Client: My target is a phage-related protein from Deinococcus, possibly just one domain of it: MSDRELLWVGSSKQALLDMPEEVRREFGFVLRAVQQGQEHPSIKTWTGAAGVYEIRVNDPDSTYRTVYVANLPDAIYVLHAFQKKSMKGIKTSQRDKDMVRDGLGAARDHSRQVMAARATQAAPKRKEKKK

My starting design is a 94-residue minibinder: MEVPEEFLRKVARESFQALESGEADSEEIIEGSIWMLIFELEFPKELRKEVAKESEKFAKGVEFSSEEEVLEFLRELAEFQKKFLEEKLKEASQ

In silico complex, binder last:
């Protein structure tokens, strides 16, 4: 079982690096589990686009911290990350939903390019028999 | 582009589990399905908001009592979006 590559869309890596060190370690642990194909209780499906998962690490200072990922053919993509202060009723804002969806679009475009390049570079040159 | 049936079954299962647990309501499941299919069918960025709006009208008032109902909805929504995309691509080539 091989580890999946981890790729970062836009400013998602910087957003995670801006979090406190112990939060970064917790996200790192969960992201590692995702790369290894393991389930983790902190990973949940995201309702803003099926096939996207959110990872949530709560609450040393009542700050809501979320990272969004997609498992694509070539890699696990970190689409967006944010932190917001609130214990009450704050859902993912429309702005954050839009950023996750924009990130997903970019990730899928990149993944398709990678997969197409891999097919043309690695494929045997005898595919002509396939009809 | 086609969406694999196995993927639709996985999404339907996950969506209905979220409904049963109360983590999502039907409107949230519909929204997530719309956007998932927009990306699976490879909609150009400039068409995504338009097809999302039309998909919301298509799905207005839909509710789910089972995983199979979610799966059937996904199939119908995929067909709706495919026809929309084909029409838009045909217009662009004329």
């Amino acid at each position: 079982m091989s580890d999946r590559e981890l790729l970062w869309v836009g400013s998602s890596k910087q957003a995670l690096l801006d979090m406190p060190e112990e939060v970064r370690r917790e996200f790192g642990f969960v992201l590692r589990a995702v790369q290894q194909g393991q389930e983790h209780p902190s990973i949940k499906t995201w309702t803003g686009a099926a096939g996207v998962y959110e990872i949530r690490v709560n609450d040393p200072d009542s700050t809501y911290r979320t990272v969004y990922v997609a498992n694509l053919p070539d890699a696990i993509y970190v689409l967006h990350a944010f932190q917001k202060k609130s214990m009450k009723g704050i859902k993912t804002s429309q702005r954050d939903k839009d950023m996750v969806r924009d990130g997903l679009g970019a990730a899928r475009d990149h993944s398709r390019q990678v997969m197409a390049a891999r097919a043309t570079q690695a494929a045997p040159k005898r595919k002509e028999k396939k009809k | 582009m086609e969406v694999p049936e196995e993927f639709l079954r996985k999404v339907a299962r996950e969506s209905f589990q979220a409904l049963e647990s109360g983590e999502a309501d039907s409107e949230e499941i519909i929204e997530g399905s719309i956007w998932m299919l927009i990306f699976e069918l490879e909609f150009p960025k400039e068409l995504r908001k338009e097809v999302a709006k039309e998909s919301e009208k298509f799905a207005k008032g839909v509710e789910f009592s089972s995983e199979e109902e979610v799966l059937e909805f996904l199939r119908e929504l995929a067909e709706f979006q495919k026809k929309f995309l084909e029409e838009k691509l045909k217009e662009a080539s004329q």

How does it sit?

Consultant: Structures and binding changes alike are computed predictions here, not measurements. The binder's first two helices face the target's stretch from K44 to Y53, with its small T47-G48-A49-A50-G51 loop, and a helix bearing K97, R101 and R108. Binder V11, G32 and M36 meet the loop, W35 and F39 lie against R101, and E31 and E40 pair with that helix's positive charges.

Client: Take E23->W/E31->Y/M36->V. E23 forms a salt bridge with target K44, E31 with K97 and R101, and M36 rests against A50.

Consultant: This candidate scores far below the start, with no reliable placement on the target. Losing two acids that face basic residues may be responsible, though M36 changes too.

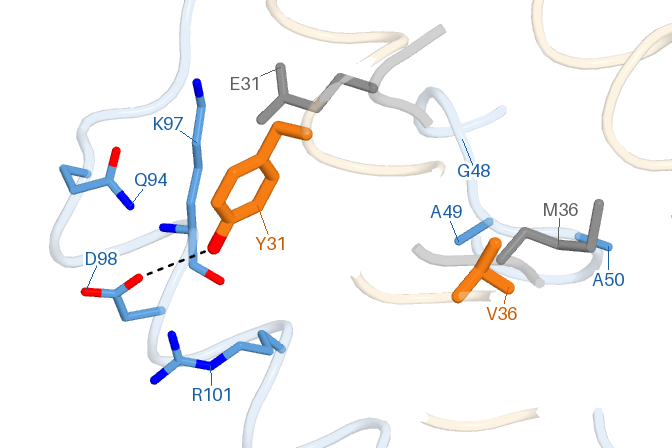
E31->Y and M36->V near target A50, K97 and R101, with old side chains gray, new ones orange and target residues blue. Throughout, dashed lines are the polar contacts of just the one model drawn; the text follows the consensus of the predictions, so the two can differ.

Client: What about V11->A/E63->S/A92->E? Only V11 contacts the target, at A50.

Consultant: It is predicted to bind worse. Alanine no longer reaches A50, and the other two stay off the interface. That lost contact may matter here, but the combination doesn't isolate it.

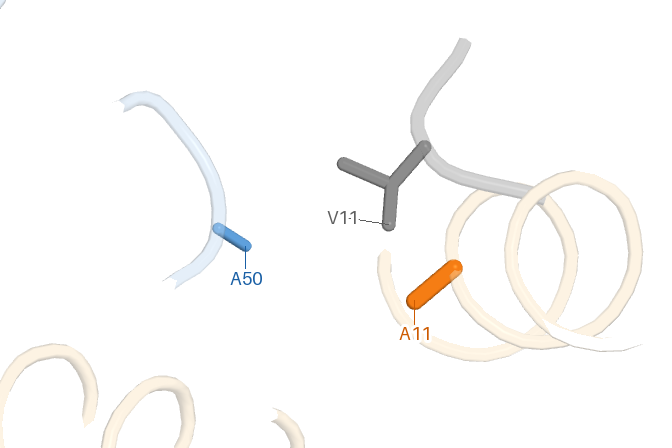
V11->A beside target A50.

Client: And K10->A/E23->D/K45->E? K10 hydrogen-bonds to target Y53, E23 pairs with K44, and binder K45 has no stable partner.

Consultant: The predicted effect is negative, and the binder's position becomes uncertain. Aspartate keeps the charge with less reach, while alanine cannot make lysine's hydrogen bond. Either might contribute.

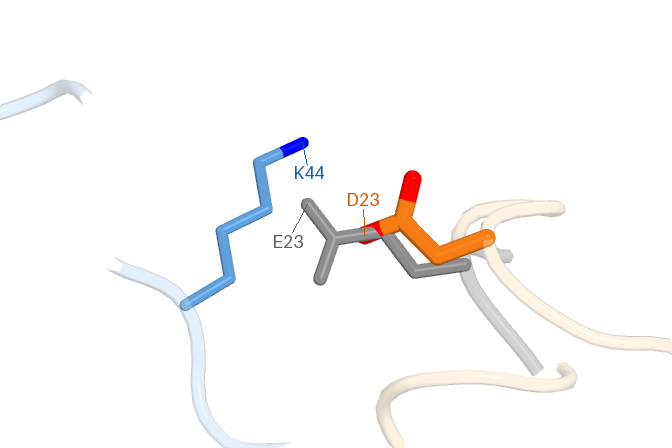
E23->D beside target K44.

Client: How does V11->A/S15->R/A18->L fare? V11 touches target A50, while S15 and A18, also in the first helix, have no lasting contacts.

Consultant: The modelled interaction gets much stronger, making this the reference, the design we build on and compare against. R15 lies along target T47 and hydrogen-bonds to its backbone, and L18 leans on K44. Binder E23, E28 and M36 gain backbone hydrogen bonds with K44, T47 and G48 respectively, while E28 loses a salt bridge to K91. The longer side chains probably span a gap the small ones left. A11 again makes no contact, so valine is dispensable in this setting.

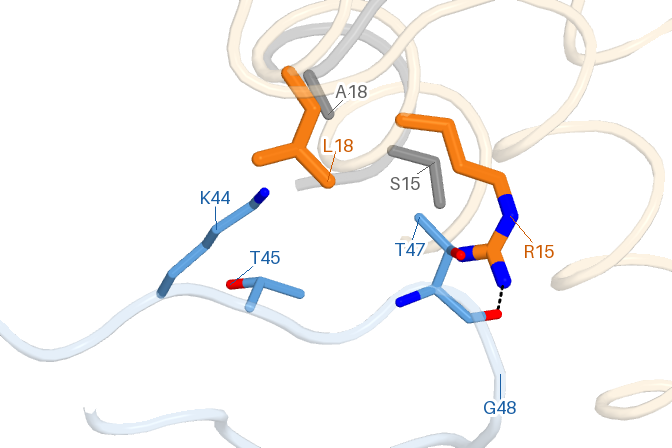
A18->L and S15->R near target K44, T45, T47 and G48.

Client: From there, consider L18->A/E23->P/W35->F. L18 and the backbone of E23 engage target K44, and W35 lies against R101.

Consultant: These changes are predicted to be very harmful, leaving no dependable pose. Plausibly, alanine gives up leucine's reach, proline constrains the binder's loop, and phenylalanine offers arginine a smaller aromatic face.

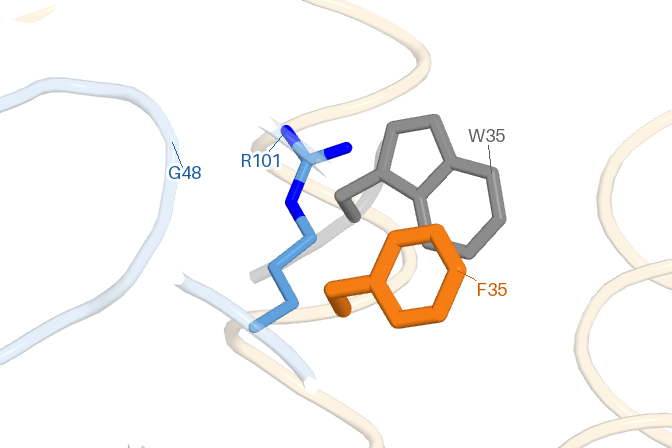
W35->F near target G48 and R101.

Client: What of L18->S/E27->N/E31->V? L18 meets target K44, E27 has no regular partner, and E31 pairs with K97.

Consultant: The candidate falls far below the reference in predicted binding and finds no settled position. Serine offers little to lysine's hydrocarbon stem and valine nothing to its charge, so two contacts may suffer together.

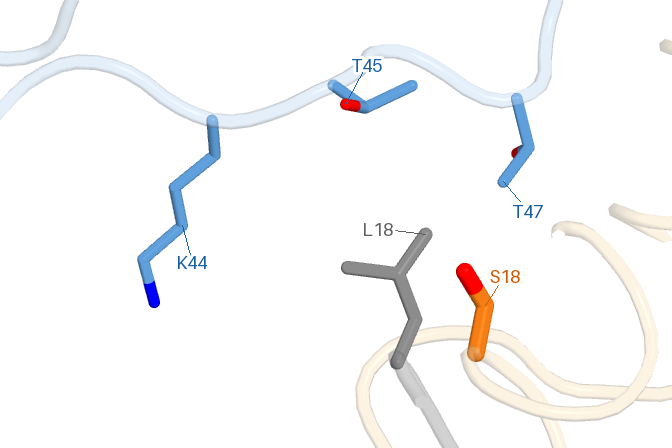
L18->S near target K44, T45 and T47.

Client: Suppose we make F7->L/L18->Y/W35->R. The old residues touch target A50, K44 and R101, in that order.

Consultant: Predicted binding is much worse, and the docking is unclear. Arginine at 35 would face another positive charge, a possible source of repulsion. The other two changes alter packing shapes and could share the blame.

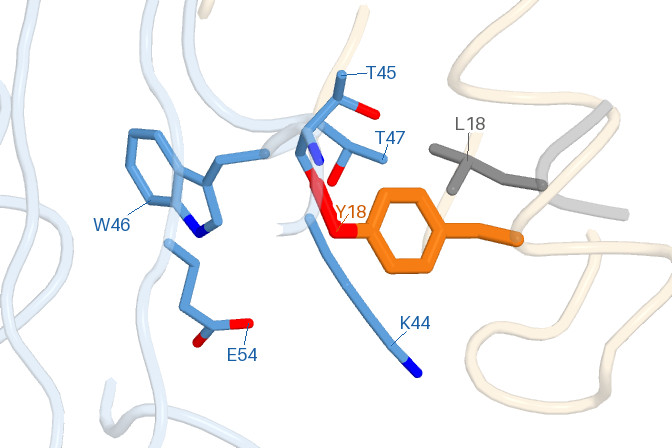
L18->Y near target K44, T45, W46, T47 and E54.

Client: How about E28->Q/I29->N/S33->N? The backbone of E28 hydrogen-bonds to target T47, which I29 and S33 only graze.

Consultant: The modelled interaction weakens. The binder shifts, leaving Q28 brushing T47 and both asparagines out of contact. L18 moves from K44 to T45, F7 loses A50, and R15 no longer rests against T47. New links, from F39's backbone to target R108 and from binder K49 to D98, apparently don't compensate.

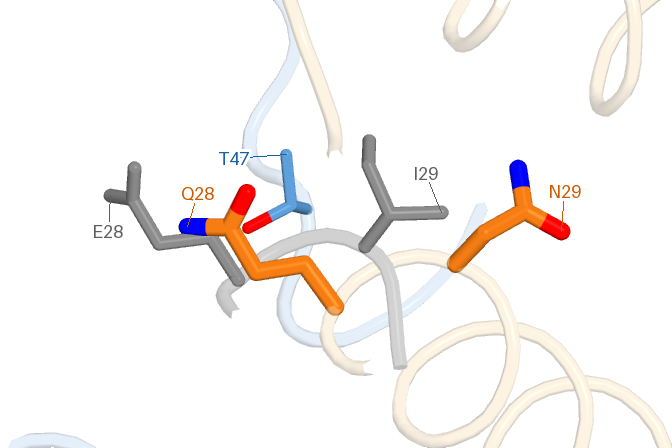
E28->Q and I29->N beside target T47.

Client: And L18->S/E28->Y/E40->W? L18 touches target K44, E28 bonds to T47, and E40 forms a salt bridge with R108.

Consultant: The predicted effect is strongly negative, with no trustworthy arrangement of the pair. Two acids give way to bulky rings against a basic surface, and position 18 shrinks. Any of these could be costly.

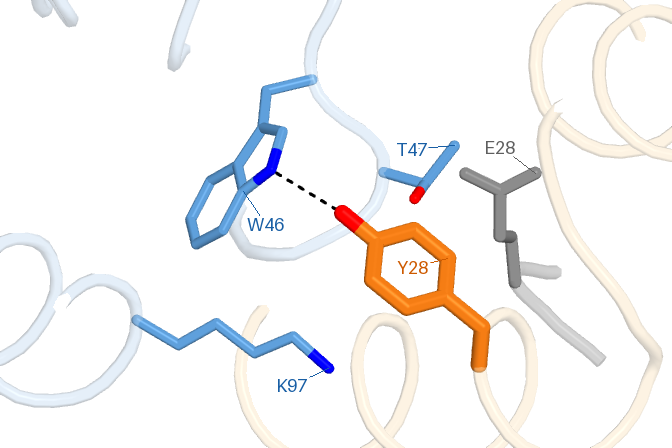
E28->Y near target W46, T47 and K97.

Client: What happens with E27->V/E31->L/E40->K? E27 has no fixed partner, whereas E31 and E40 pair with target K97 and R108.

Consultant: It scores far below the reference, and where it would sit is unresolved. Neither salt bridge can survive, and lysine would face a positive R108, which suggests that charge matching along this target helix matters.

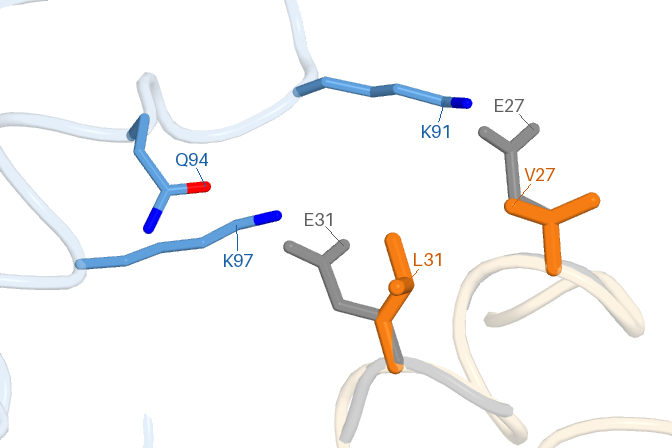
E31->L and E27->V, overlaid on the reference pose, near target K91, Q94 and K97.

Client: Take R15->Q/E23->Y/E31->K. R15 holds target T47, E23's backbone bonds to K44, and E31 pairs with K97.

Consultant: This is predicted to bind much worse, without a clear binding mode. Glutamine may be too short to replace arginine, and lysine at 31 would meet a like charge. Tyrosine's share is unknown.

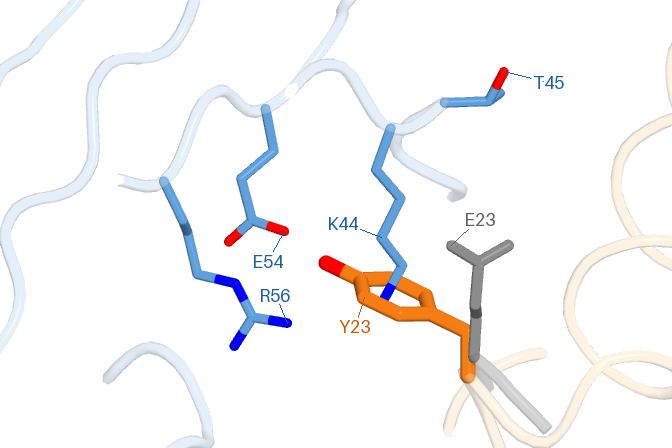
E23->Y, overlaid on the reference pose, near target K44, T45, E54 and R56.

Client: What about R15->Y/S33->P/E40->P? R15 bonds to target T47, S33 skims it, and E40 pairs with R108.

Consultant: The modelled interaction gets far weaker, and no placement is convincing. Proline lacks the backbone hydrogen a helix relies on, so two of them could distort the second helix. The R15 and E40 side chains are lost as well.

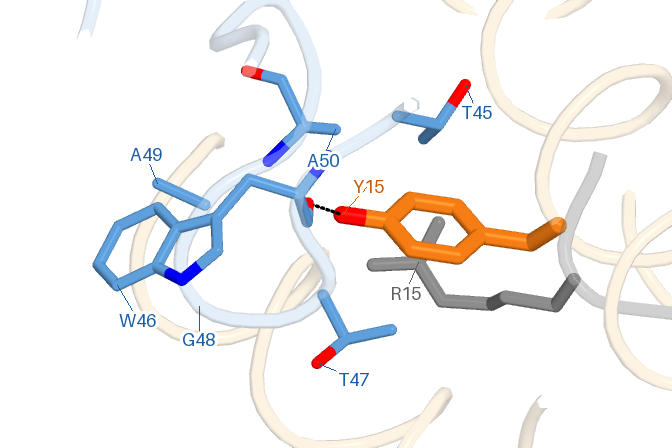
R15->Y near the target stretch from T45 to A50.

Client: And S33->M/M36->N/F39->Y? S33 is at the edge of target T47, M36 touches A49 and shares a backbone hydrogen bond with G48, and F39 lies against R101 and L104.

Consultant: The combination is predicted to be very harmful, and the pose is left in doubt. Asparagine and tyrosine's hydroxyl bring polar groups into largely nonpolar contacts, which may suit them poorly.

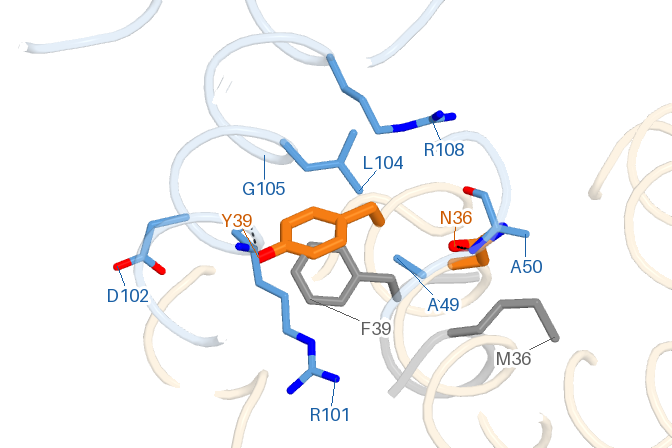
F39->Y and M36->N near target A49, A50, R101, L104 and R108.

Client: How does I29->V/S33->M/M36->N compare? I29 and S33 lightly touch target T47, and M36 meets G48 and A49.

Consultant: It scores below the reference. V29 and M33 make no lasting contact, while N36 touches A50 and hydrogen-bonds to its backbone. The binder shifts, gaining contacts with R101 and R108 but losing F7's with A50 and those of L18 and E23 with K44. The drop is smaller than the previous candidate's, hinting that F39->Y is costly, although position 29 also differs.

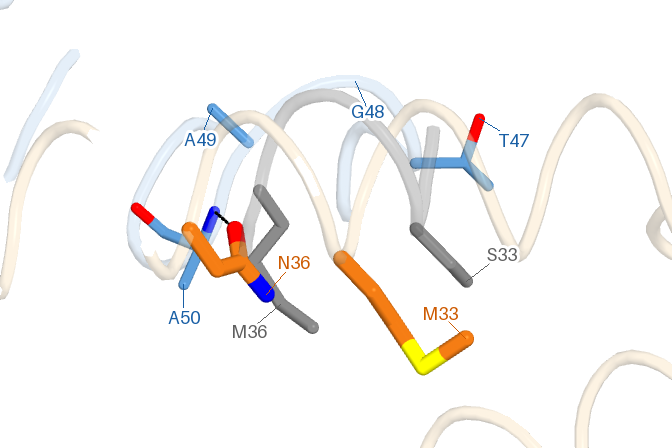
M36->N and S33->M near target T47, G48, A49 and A50.

Client: Consider F7->Y/K10->L/V70->I. F7 touches target A50, and in the reference neither K10 nor V70 has a steady partner on the target.

Consultant: The predicted effect is positive, and this becomes the reference. Y7 keeps its A50 contact and adds a hydrogen bond to that residue's backbone. L10 also settles against A50, while I70 stays off the interface. Binder E14 gains a hydrogen bond to G51's backbone and M36 nestles against G48, though the backbone bonds of E23, E28 and M36 disappear. A closer fit around the target loop is the likely reason, with no single change isolated.

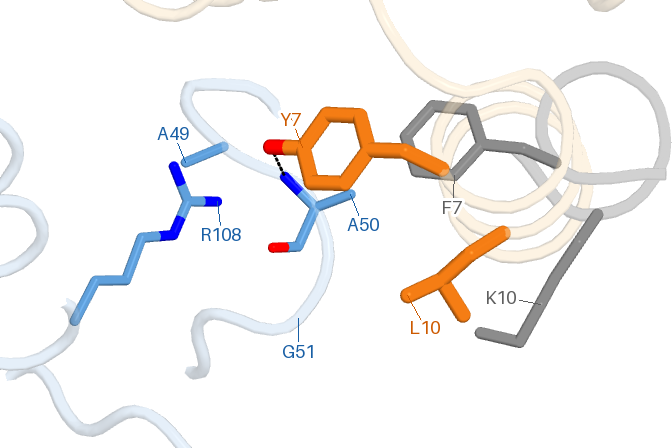
F7->Y and K10->L near target A49, A50, G51 and R108.

Client: What about E14->T/G32->Q/E40->W? E14 touches target T45 and A50 and bonds to G51, G32 grazes T47 and G48, and E40 pairs with R108.

Consultant: Predicted binding is far worse, with no secure placement. Threonine may not reach G51, glutamine may crowd the loop where glycine leaves room, and tryptophan cannot form the salt bridge.

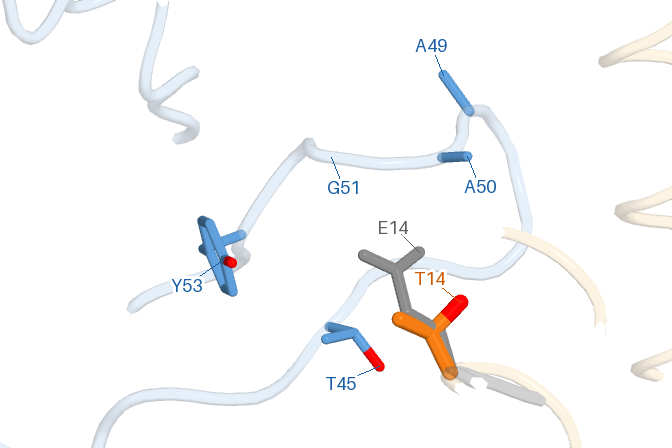
E14->T, overlaid on the reference pose, near target T45, A50, G51 and Y53.

Client: Which design is best overall?

Consultant: The one carrying F7->Y/K10->L/V11->A/S15->R/A18->L/V70->I. It has a confidently modelled interface and is predicted to bind far better than the start. Its sequence is: MEVPEEYLRLAARERFQLLESGEADSEEIIEGSIWMLIFELEFPKELRKEVAKESEKFAKGVEFSSEEEILEFLRELAEFQKKFLEEKLKEASQ

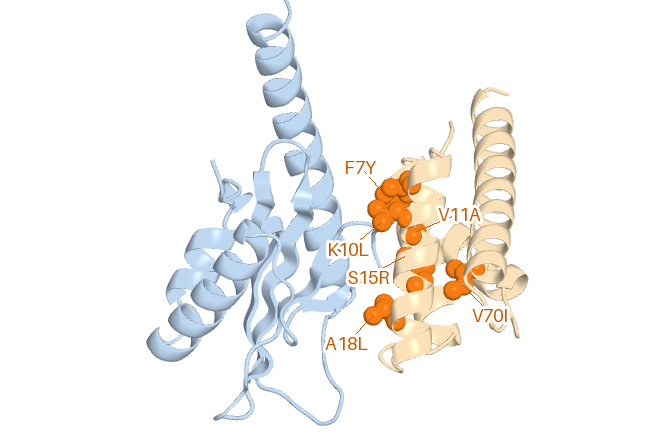
The final complex, with the target pale blue, the binder pale orange and side chains that differ from the start as orange spheres.

Client: So what does this target want from a binder?

Consultant: The predictions favor enclosing its T47 to G51 loop, whose small side chains leave the backbone accessible. On the binder, that means tyrosine at 7, glutamate at 14 and arginine at 15 to hydrogen-bond to that backbone, with nonpolar leucine at 10 and methionine at 36 resting against it. Along the target's basic helix, they favor acids at binder positions 31 and 40 for K97 and R108, and phenylalanine at 39 against R101 and L104. L18 arrives with the largest predicted gain, but its role is less certain, since it isn't among the final design's main contacts.

The predictions argue against neutral or positive replacements for those two acids, prolines in the second helix, shorter side chains at 14 and 15, and probably bulk at 32. Every candidate combines several changes, so each of these preferences is an inference.